# Shaping a minibinder against an AAA domain protein

A lone tryptophan marks the site considered here on an AAA domain protein. Around it lie short polar side chains, many acidic ones and a few leucines. The binder is a 63-residue miniprotein with two helices joined by a loop.

Target sequence: MGKMMIVVGPTGSGKTRSVKNLNPESTVIINVTNKPLPFRGSEKIFSEDKDNLLHLTAWDSIASTIQTISDEGPHIKYIIIDDARYIMEKELFQKVNVVGYSKFTEIALHFQTIMETVENARRDLIVCMMMHDDDVVNDKAIVGKKCKTVGRMVDEHYNPLEVVAICLYCSPSFGKDGKPEFKFYTHKMRLNGVEIPAKTPEDMFSEDTIPNDLNIVFKAIEEYY

Starting binder: NEERLRELREQLQNFQEDLEMVQKRVERAKRKGRKRSLRFWQAHEKFVKRQIREVKRQIRELQ

Here is the predicted structure of the unmutated complex.
């Protein structure tokens, strides 16, 4: 079965720039928000003209594209769904006139359908969702981080991090020279009293942090399985 | 059935927008002689057209 993973972190934490070392001939980026990729020269690597950057926002368009890549695109090994929370935002907008709370269950079901499409996909396919984090608050203090969705009714019934084996947390840190250092955290731990939602299979990574480089991550996944 | 018709119409709109993008990519692949991309986008075009026909059929059955 194909492999789904999630990278969680705040804006500016280096999530999306982690794609820059991926092989552009085997990688497709689904850019949900139509924003330019956040690194210099990105258009020379990933673009509409090269057929490796797609601007899709609807859940069923994304799921159907993954299915066709699985069936008809054997040279594609990696799919990046950037800003994946906005898939749910598009659907919520489409349902602006729908009365009642059942629409939030529909949104969660549809987002889960993307996950299931990957599970039923080609064995060598790795799909990575980039998700924003949100705060877990206890007694007015931030005690943890979670994956941001589009409202409490979705959050109460659906946590994407529960359905994946691999979640990396992306947060900037500062190196010894005071310059920002972007990295992925590979295991649950506390950063300044805040529990981050990282998890990986046993022995997939020996270090608690790795560079924010999806080429490193995907090679580790391919070697592990 | 009103809820089901709403969902089907949303799906139809999404696939119709998707078809426009897919057809542009088919045309580009033909123009640039990109055989692998052309096979991919033609296969995806067939898939999306099938979904549109099926969704339209289901809408007719519920009206």
């Amino acid at each position: 079965m194909g492999k789904m993973m999630i990278v969680v972190g705040p804006t500016g934490s280096g999530k999306t720039r982690s794609v820059k070392n991926l092989n552009p001939e085997s990688t497709v980026i689904i850019n949900v928000t139509n924003k330019p990729l956040p690194f210099r020269g990105s258009e020379k690597i990933f673009s509409e003209d090269k057929d490796n950057l797609l601007h899709l926002t609807a859940w069923d368009s994304i799921a159907s594209t993954i299915q066709t890549i699985s069936d008809e695109g054997p040279h594609i090994k990696y799919i990046i769904i950037d800003d994946a929370r906005y898939i749910m935002e598009k659907e919520l907008f489409q349902k602006v006139n729908v009365v009642g709370y059942s629409k939030f269950t529909e949104i969660a079901l549809h987002f889960q359908t993307i996950m299931e499409t990957v599970e039923n996909a080609r064995r060598d396919l790795i799909v990575c969702m980039m998700m924003h984090d949100d705060d877990v608050v206890n007694d007015k203090a931030i005690v943890g981080k979670k994956c941001k969705t589009v409202g409490r009714m979705v959050d109460e019934h659906y946590n994407p991090l529960e359905v994946v084996a691999i979640c990396l947390y992306c947060s900037p840190s500062f190196g010894k020279d005071g310059k920002p250092e972007f990295k992925f955290y590979t295991h649950k731990m506390r950063l300044n009293g805040v529990e981050i939602p990282a998890k990986t299979p046993e022995d997939m990574f020996s270090e608690d942090t790795i560079p924010n480089d999806l080429n490193i991550v995907f090679k580790a996944i391919e070697e592990y399985y | 059935n009103e809820e089901r018709l709403r969902e089907l119409r949303e799906q139809l709109q999404n696939f119709q927008e998707d078809l426009e993008m897919v057809q542009k990519r088919v045309e580009r692949a033909k123009r640039k002689g990109r055989k692998r991309s052309l096979r991919f986008w033609q296969a995806h075009e067939k898939f999306v057209k099938r979904q549109i026909r099926e969704v339209k059929r289901q809408i007719r059955e519920l009206q």

All structures and binding outcomes here are computed predictions, and none has been measured. Each variant is made from, and compared with, the best design so far, called the working design. Mutations always refer to the binder.

## R25H and R34H

The variant carrying R25H and R34H is predicted to bind far more weakly. In the binder's first helix, Arg25 forms a salt bridge with target Asp51 and a hydrogen bond to the backbone of target Leu53. In its loop, Arg34 holds target Asp49 through both side chain and backbone. His25 only grazes the target, and His34 makes no lasting contact. Histidine is shorter than arginine and mostly uncharged, so it probably suits this acidic patch poorly.

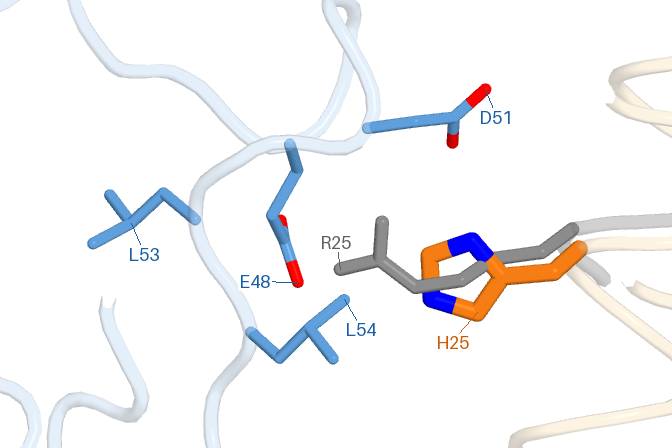
R25H beside target Glu48, Asp51, Leu53 and Leu54, with the old side chain gray, the new one orange and the target's residues blue. Throughout, dashed lines are the polar contacts of just the one model drawn; the description keeps to bonds found in a majority of the models.

## Q11F and F47Y

Q11F with F47Y comes out far behind in the prediction. Originally, binder Gln11 brushes target Trp59 and Asp60, while Phe47 in the second helix rests on target Ser64. Both mutations add bulk, but the variant cannot be placed reliably on the target, so no contacts explain the loss.

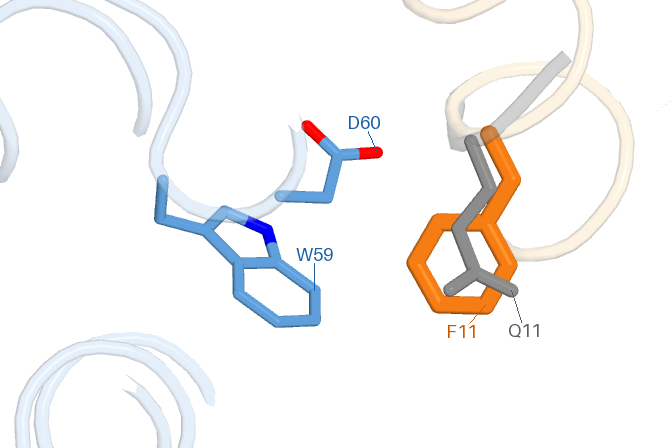
Q11F near target Trp59 and Asp60.

## E7Q and K32D

With E7Q and K32D, predicted binding is essentially unchanged. Binder Gln7 still lies against target Glu106, without the like-charge pairing of Glu7. Binder Asp32 loses the salt bridge that lysine makes to target Asp49, although Arg28 of the binder acquires one. Gains and losses may cancel, and the starting design is retained.

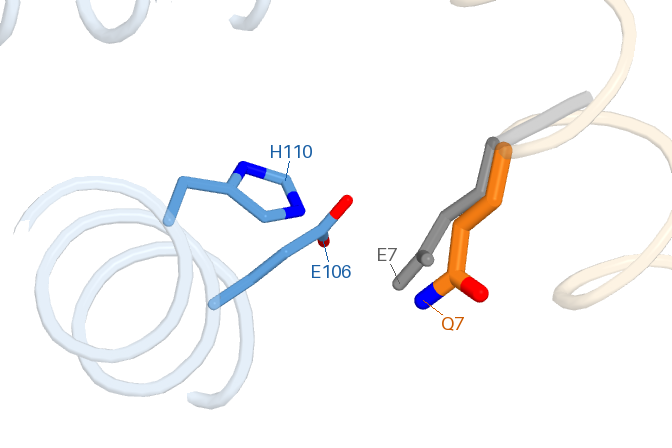
E7Q beside target Glu106 and His110.

## E10V, E17H and R36N

Together, E10V, E17H and R36N are far inferior by the score. In the first helix, Glu10 and Glu17 form salt bridges with target Lys95 and Lys90, respectively. Val10 scarcely reaches target Gln94, and His17 has no stable partner. Binder Asn36 keeps the arginine's contact with target His75. Losing both bridges with little in their place is a plausible cause.

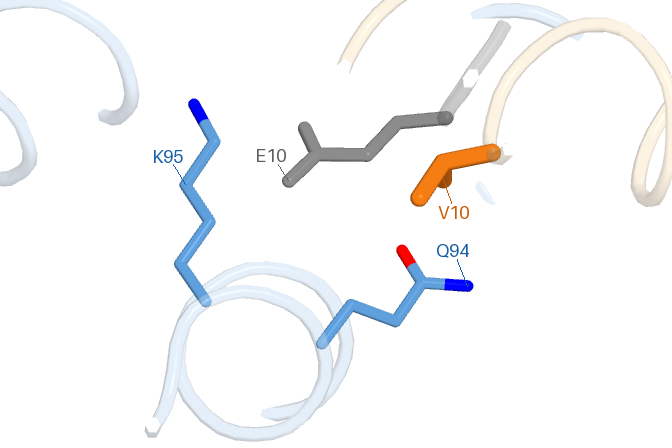
E10V near target Gln94 and Lys95.

## E3D, F40D and F47W

Predicted binding is much weaker with E3D, F40D and F47W. No dependable pose emerges, leaving only the old contacts as a guide. Binder Glu3 sits near the like charge of target Glu106, and Phe40 covers target Thr68, Ile69 and Glu72. Asp40 would trade that broad nonpolar face for a negative charge beside a glutamate, while Trp47 might crowd target Ser64.

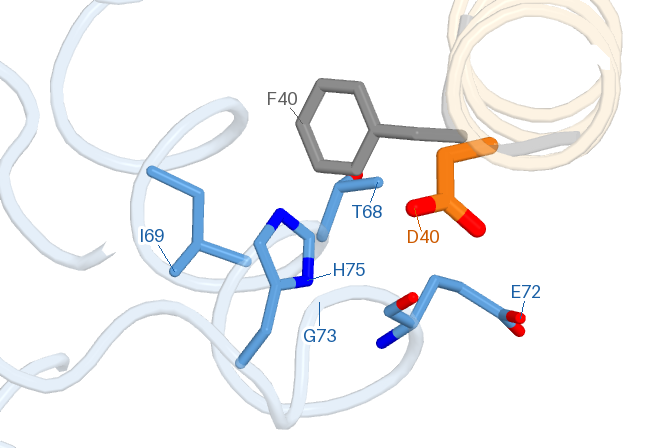
F40D laid onto the earlier design's pose, with target Thr68, Ile69, Glu72, Gly73 and His75.

## E7N, N14K and H44Q

The combination of E7N, N14K and H44Q also falls far behind in the prediction. Binder Asn14 normally hydrogen-bonds to target Asp60 and Gln94, and binder His44 to target Thr65 and Thr68. Such bonds depend on side-chain length and geometry, which lysine and glutamine may fail to reproduce. The variant's pose is too uncertain to confirm this or to separate these effects from shortening Glu7.

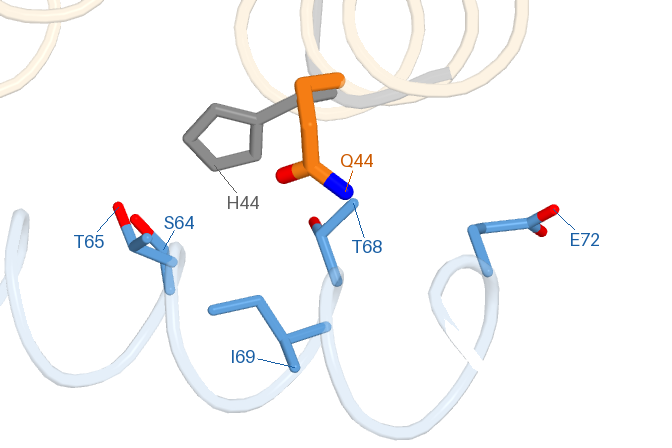
H44Q laid onto the earlier design's pose, with target Ser64, Thr65, Thr68, Ile69 and Glu72.

## E10I and F47L

The variant with E10I and F47L is predicted to bind more tightly and becomes the working design. Binder Ile10 gives up the salt bridge to target Lys95 but lies against both that residue and Gln94. Long polar side chains offer nonpolar stems, which isoleucine may reach better than the smaller valine. Binder Leu47 keeps the contact with target Ser64 and adds Gln67.

Nearby, binder Glu7 takes over the bridge to target Lys95, and Gln11 gains a hydrogen bond to target Asp60. How the two mutations share the gain is unknown.

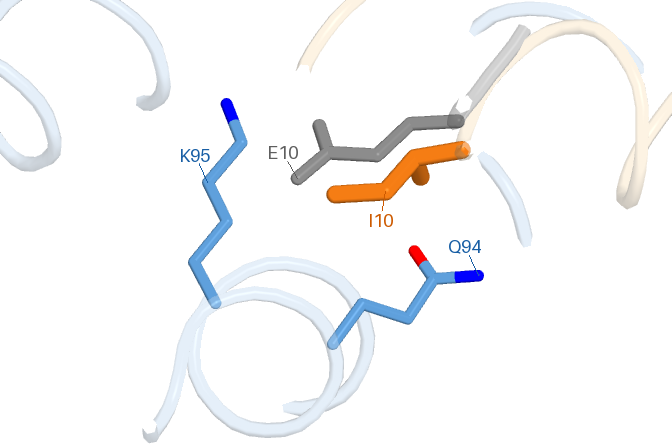
E10I beside target Gln94 and Lys95.

## E3R and K32R

E3R and K32R leave the prediction level with the working design, and neither is adopted. Binder Arg3 replaces an acid near target Glu106 and rests against it, without forming a salt bridge. Arg32 bridges to target Asp49 just as lysine does. Removing a like-charge pair at the end of the binder evidently need not help.

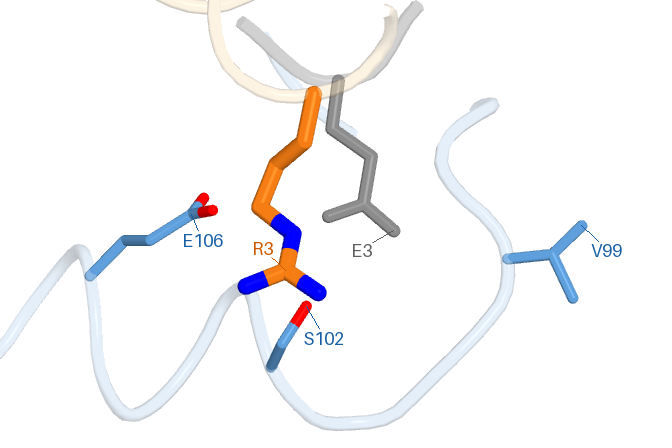
E3R near target Val99, Ser102 and Glu106.

## E7R and I10H

Introducing E7R and I10H makes predicted binding far weaker. Although binder Glu7 lies near two target glutamates, it bridges to target Lys95 and hydrogen-bonds to His110. Arg7 finds no consistent partner. Binder His10 retains target Gln94 but loses Lys95. Both positions thus let go of the same lysine, which may account for the decline.

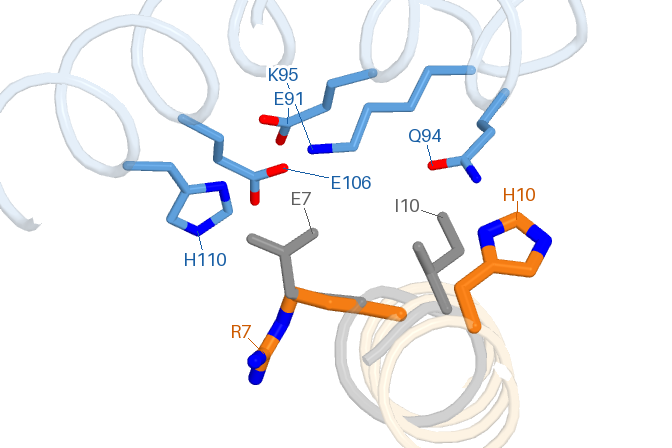
E7R and I10H with target Glu91, Gln94, Lys95, Glu106 and His110.

## Q11K, S37H and F40N

By the score, the variant bearing Q11K, S37H and F40N is greatly inferior. It alters the hydrogen-bond donors to target Asp60 and Asp51, binder Gln11 and Ser37, and removes the ring over target Ile69. No reliable pose results. This second loss involving a small polar residue at position 40 suggests that the ring matters, though neither variant isolates it.

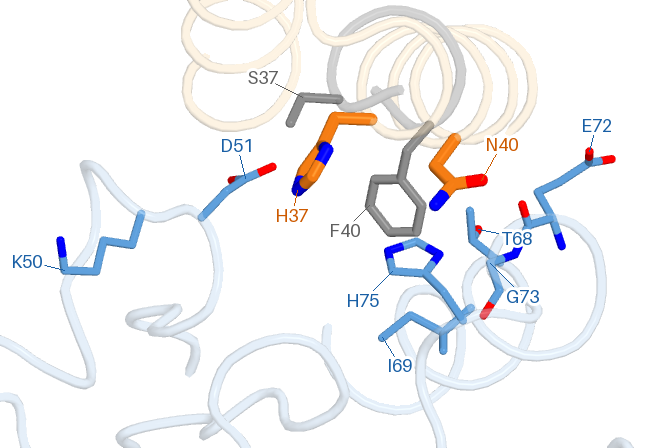
F40N and S37H with target Lys50, Asp51, Thr68, Ile69, Glu72, Gly73 and His75.

## F15W and R36M

F15W with R36M is predicted to bind much more weakly. Binder Trp15 extends the phenylalanine's contact from target Asp60 to Ser64, and Met36 still touches target His75. However, binder Gln11 and Asn14 both lose their hydrogen bonds to target Asp60. The larger ring may disturb its neighbors, costing more than its added contact returns.

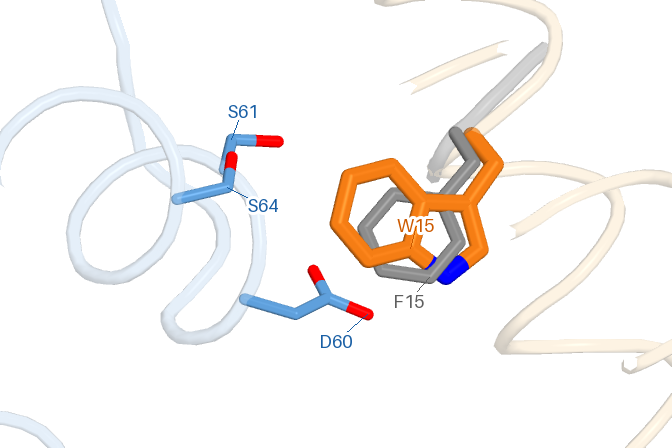
F15W beside target Asp60, Ser61 and Ser64.

## D18L, M21F and K32R

Combining D18L, M21F and K32R comes out ahead in the prediction, and all three enter the working design. Midway along the first helix, Leu18 gives up the aspartate's hydrogen bond to target Ser61 but still packs against it. Where binder Met21 only skims target Leu56, Phe21 lies on both Leu54 and Leu56. Arg32 preserves the bridge to target Asp49.

K32R appeared earlier in a neutral pair, so the likelier source of the gain is covering the target's leucines and removing a charge from the interface. The separate contributions remain untested.

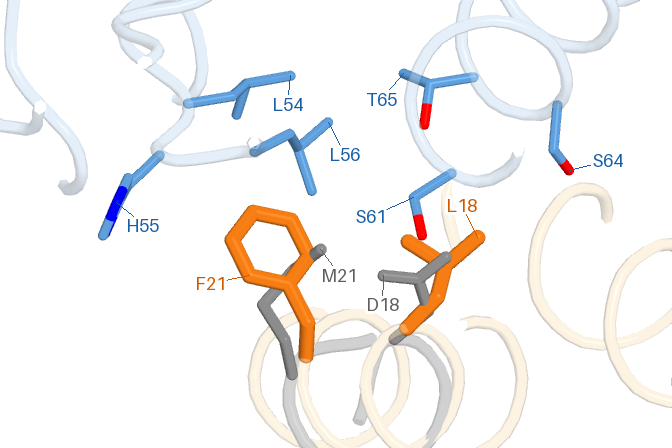
D18L and M21F with target Leu54, His55, Leu56, Ser61, Ser64 and Thr65.

## R28K and R36G

Predicted binding holds steady with R28K and R36G, which are not carried forward. Binder Lys28 retains the arginine's salt bridge to target Asp51 and hydrogen bond to the Glu48 backbone. Binder Gly36 loses touch with target His75, suggesting that this contact contributes little.

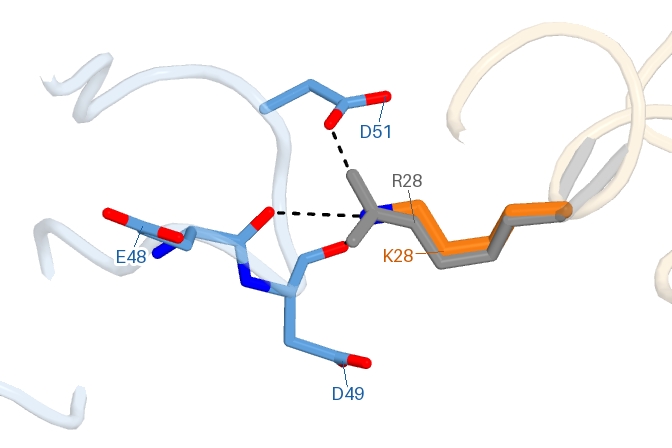
R28K beside target Glu48, Asp49 and Asp51.

## R28Y and L47K

The R28Y and L47K variant is about equal by the score, so the working design stands. Binder Tyr28 exchanges the bridge to target Asp51 for packing and a hydrogen bond with Asp49. Binder Arg25 then bridges to target Asp51, perhaps compensating. Binder Lys47 rests on target Gln67 as leucine does and adds a hydrogen bond.

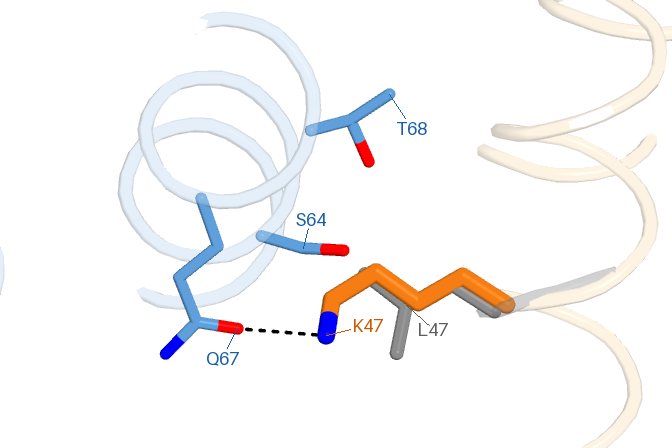
L47K near target Ser64, Gln67 and Thr68.

## N14Q and R36D

N14Q and R36D make no appreciable difference to predicted binding and are set aside. Binder Gln14 is longer than asparagine but keeps its amide, and with it the hydrogen bonds to target Asp60 and Gln94. Binder Asp36 loses target His75. Binder Ile10 also loses its packing, a change with no evident cost here.

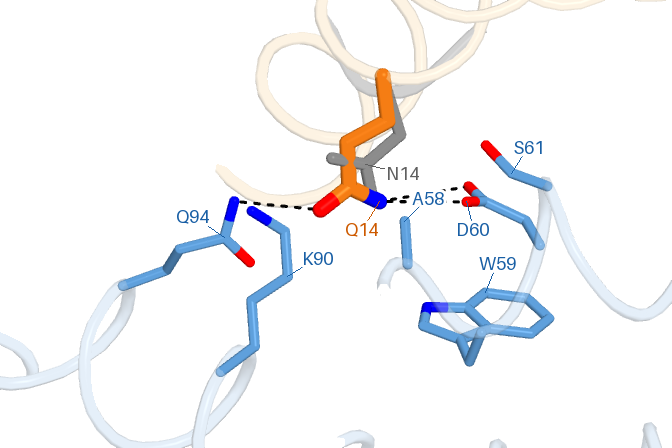
N14Q among target Ala58, Trp59, Asp60, Ser61, Lys90 and Gln94.

## The final design

The best design carries E10I, D18L, M21F, K32R and F47L. It is predicted to bind far more tightly than the start, and its interface is modelled with confidence.

Final binder: NEERLRELRIQLQNFQELLEFVQKRVERAKRRGRKRSLRFWQAHEKLVKRQIREVKRQIRELQ

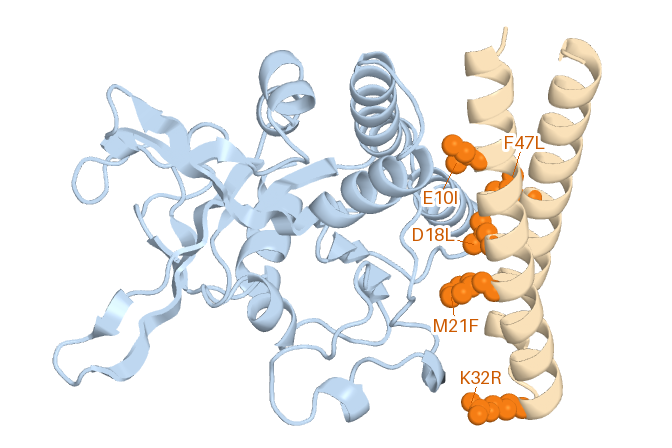
The whole final complex, with the target pale blue, the binder pale orange and side chains that differ from the start as orange spheres.

## What the target asks of a binder

The predictions favor nonpolar side chains along the binder's first helix: isoleucine at 10 against target Gln94 and Lys95, leucine at 18 against Ser61, and phenylalanine at 21 over Leu54 and Leu56. On the second helix they favor keeping Phe40 and His44 against the target surface around Thr68, with leucine or lysine at 47 reaching target Gln67.

They also favor polar partners for the target's aspartates: amides at binder positions 11 and 14 for Asp60, and arginines at 25 and 34 for the patch spanning Glu48 to Asp51. Binder positions 3, 28, 32 and 36 appear more tolerant.

Changes to avoid, on these predictions, include histidines in place of those two arginines, small polar residues at 40, larger rings at 15 or 47, and combinations that leave target Lys95 unpartnered. Because every variant carries several mutations, these preferences are inferences from combined effects.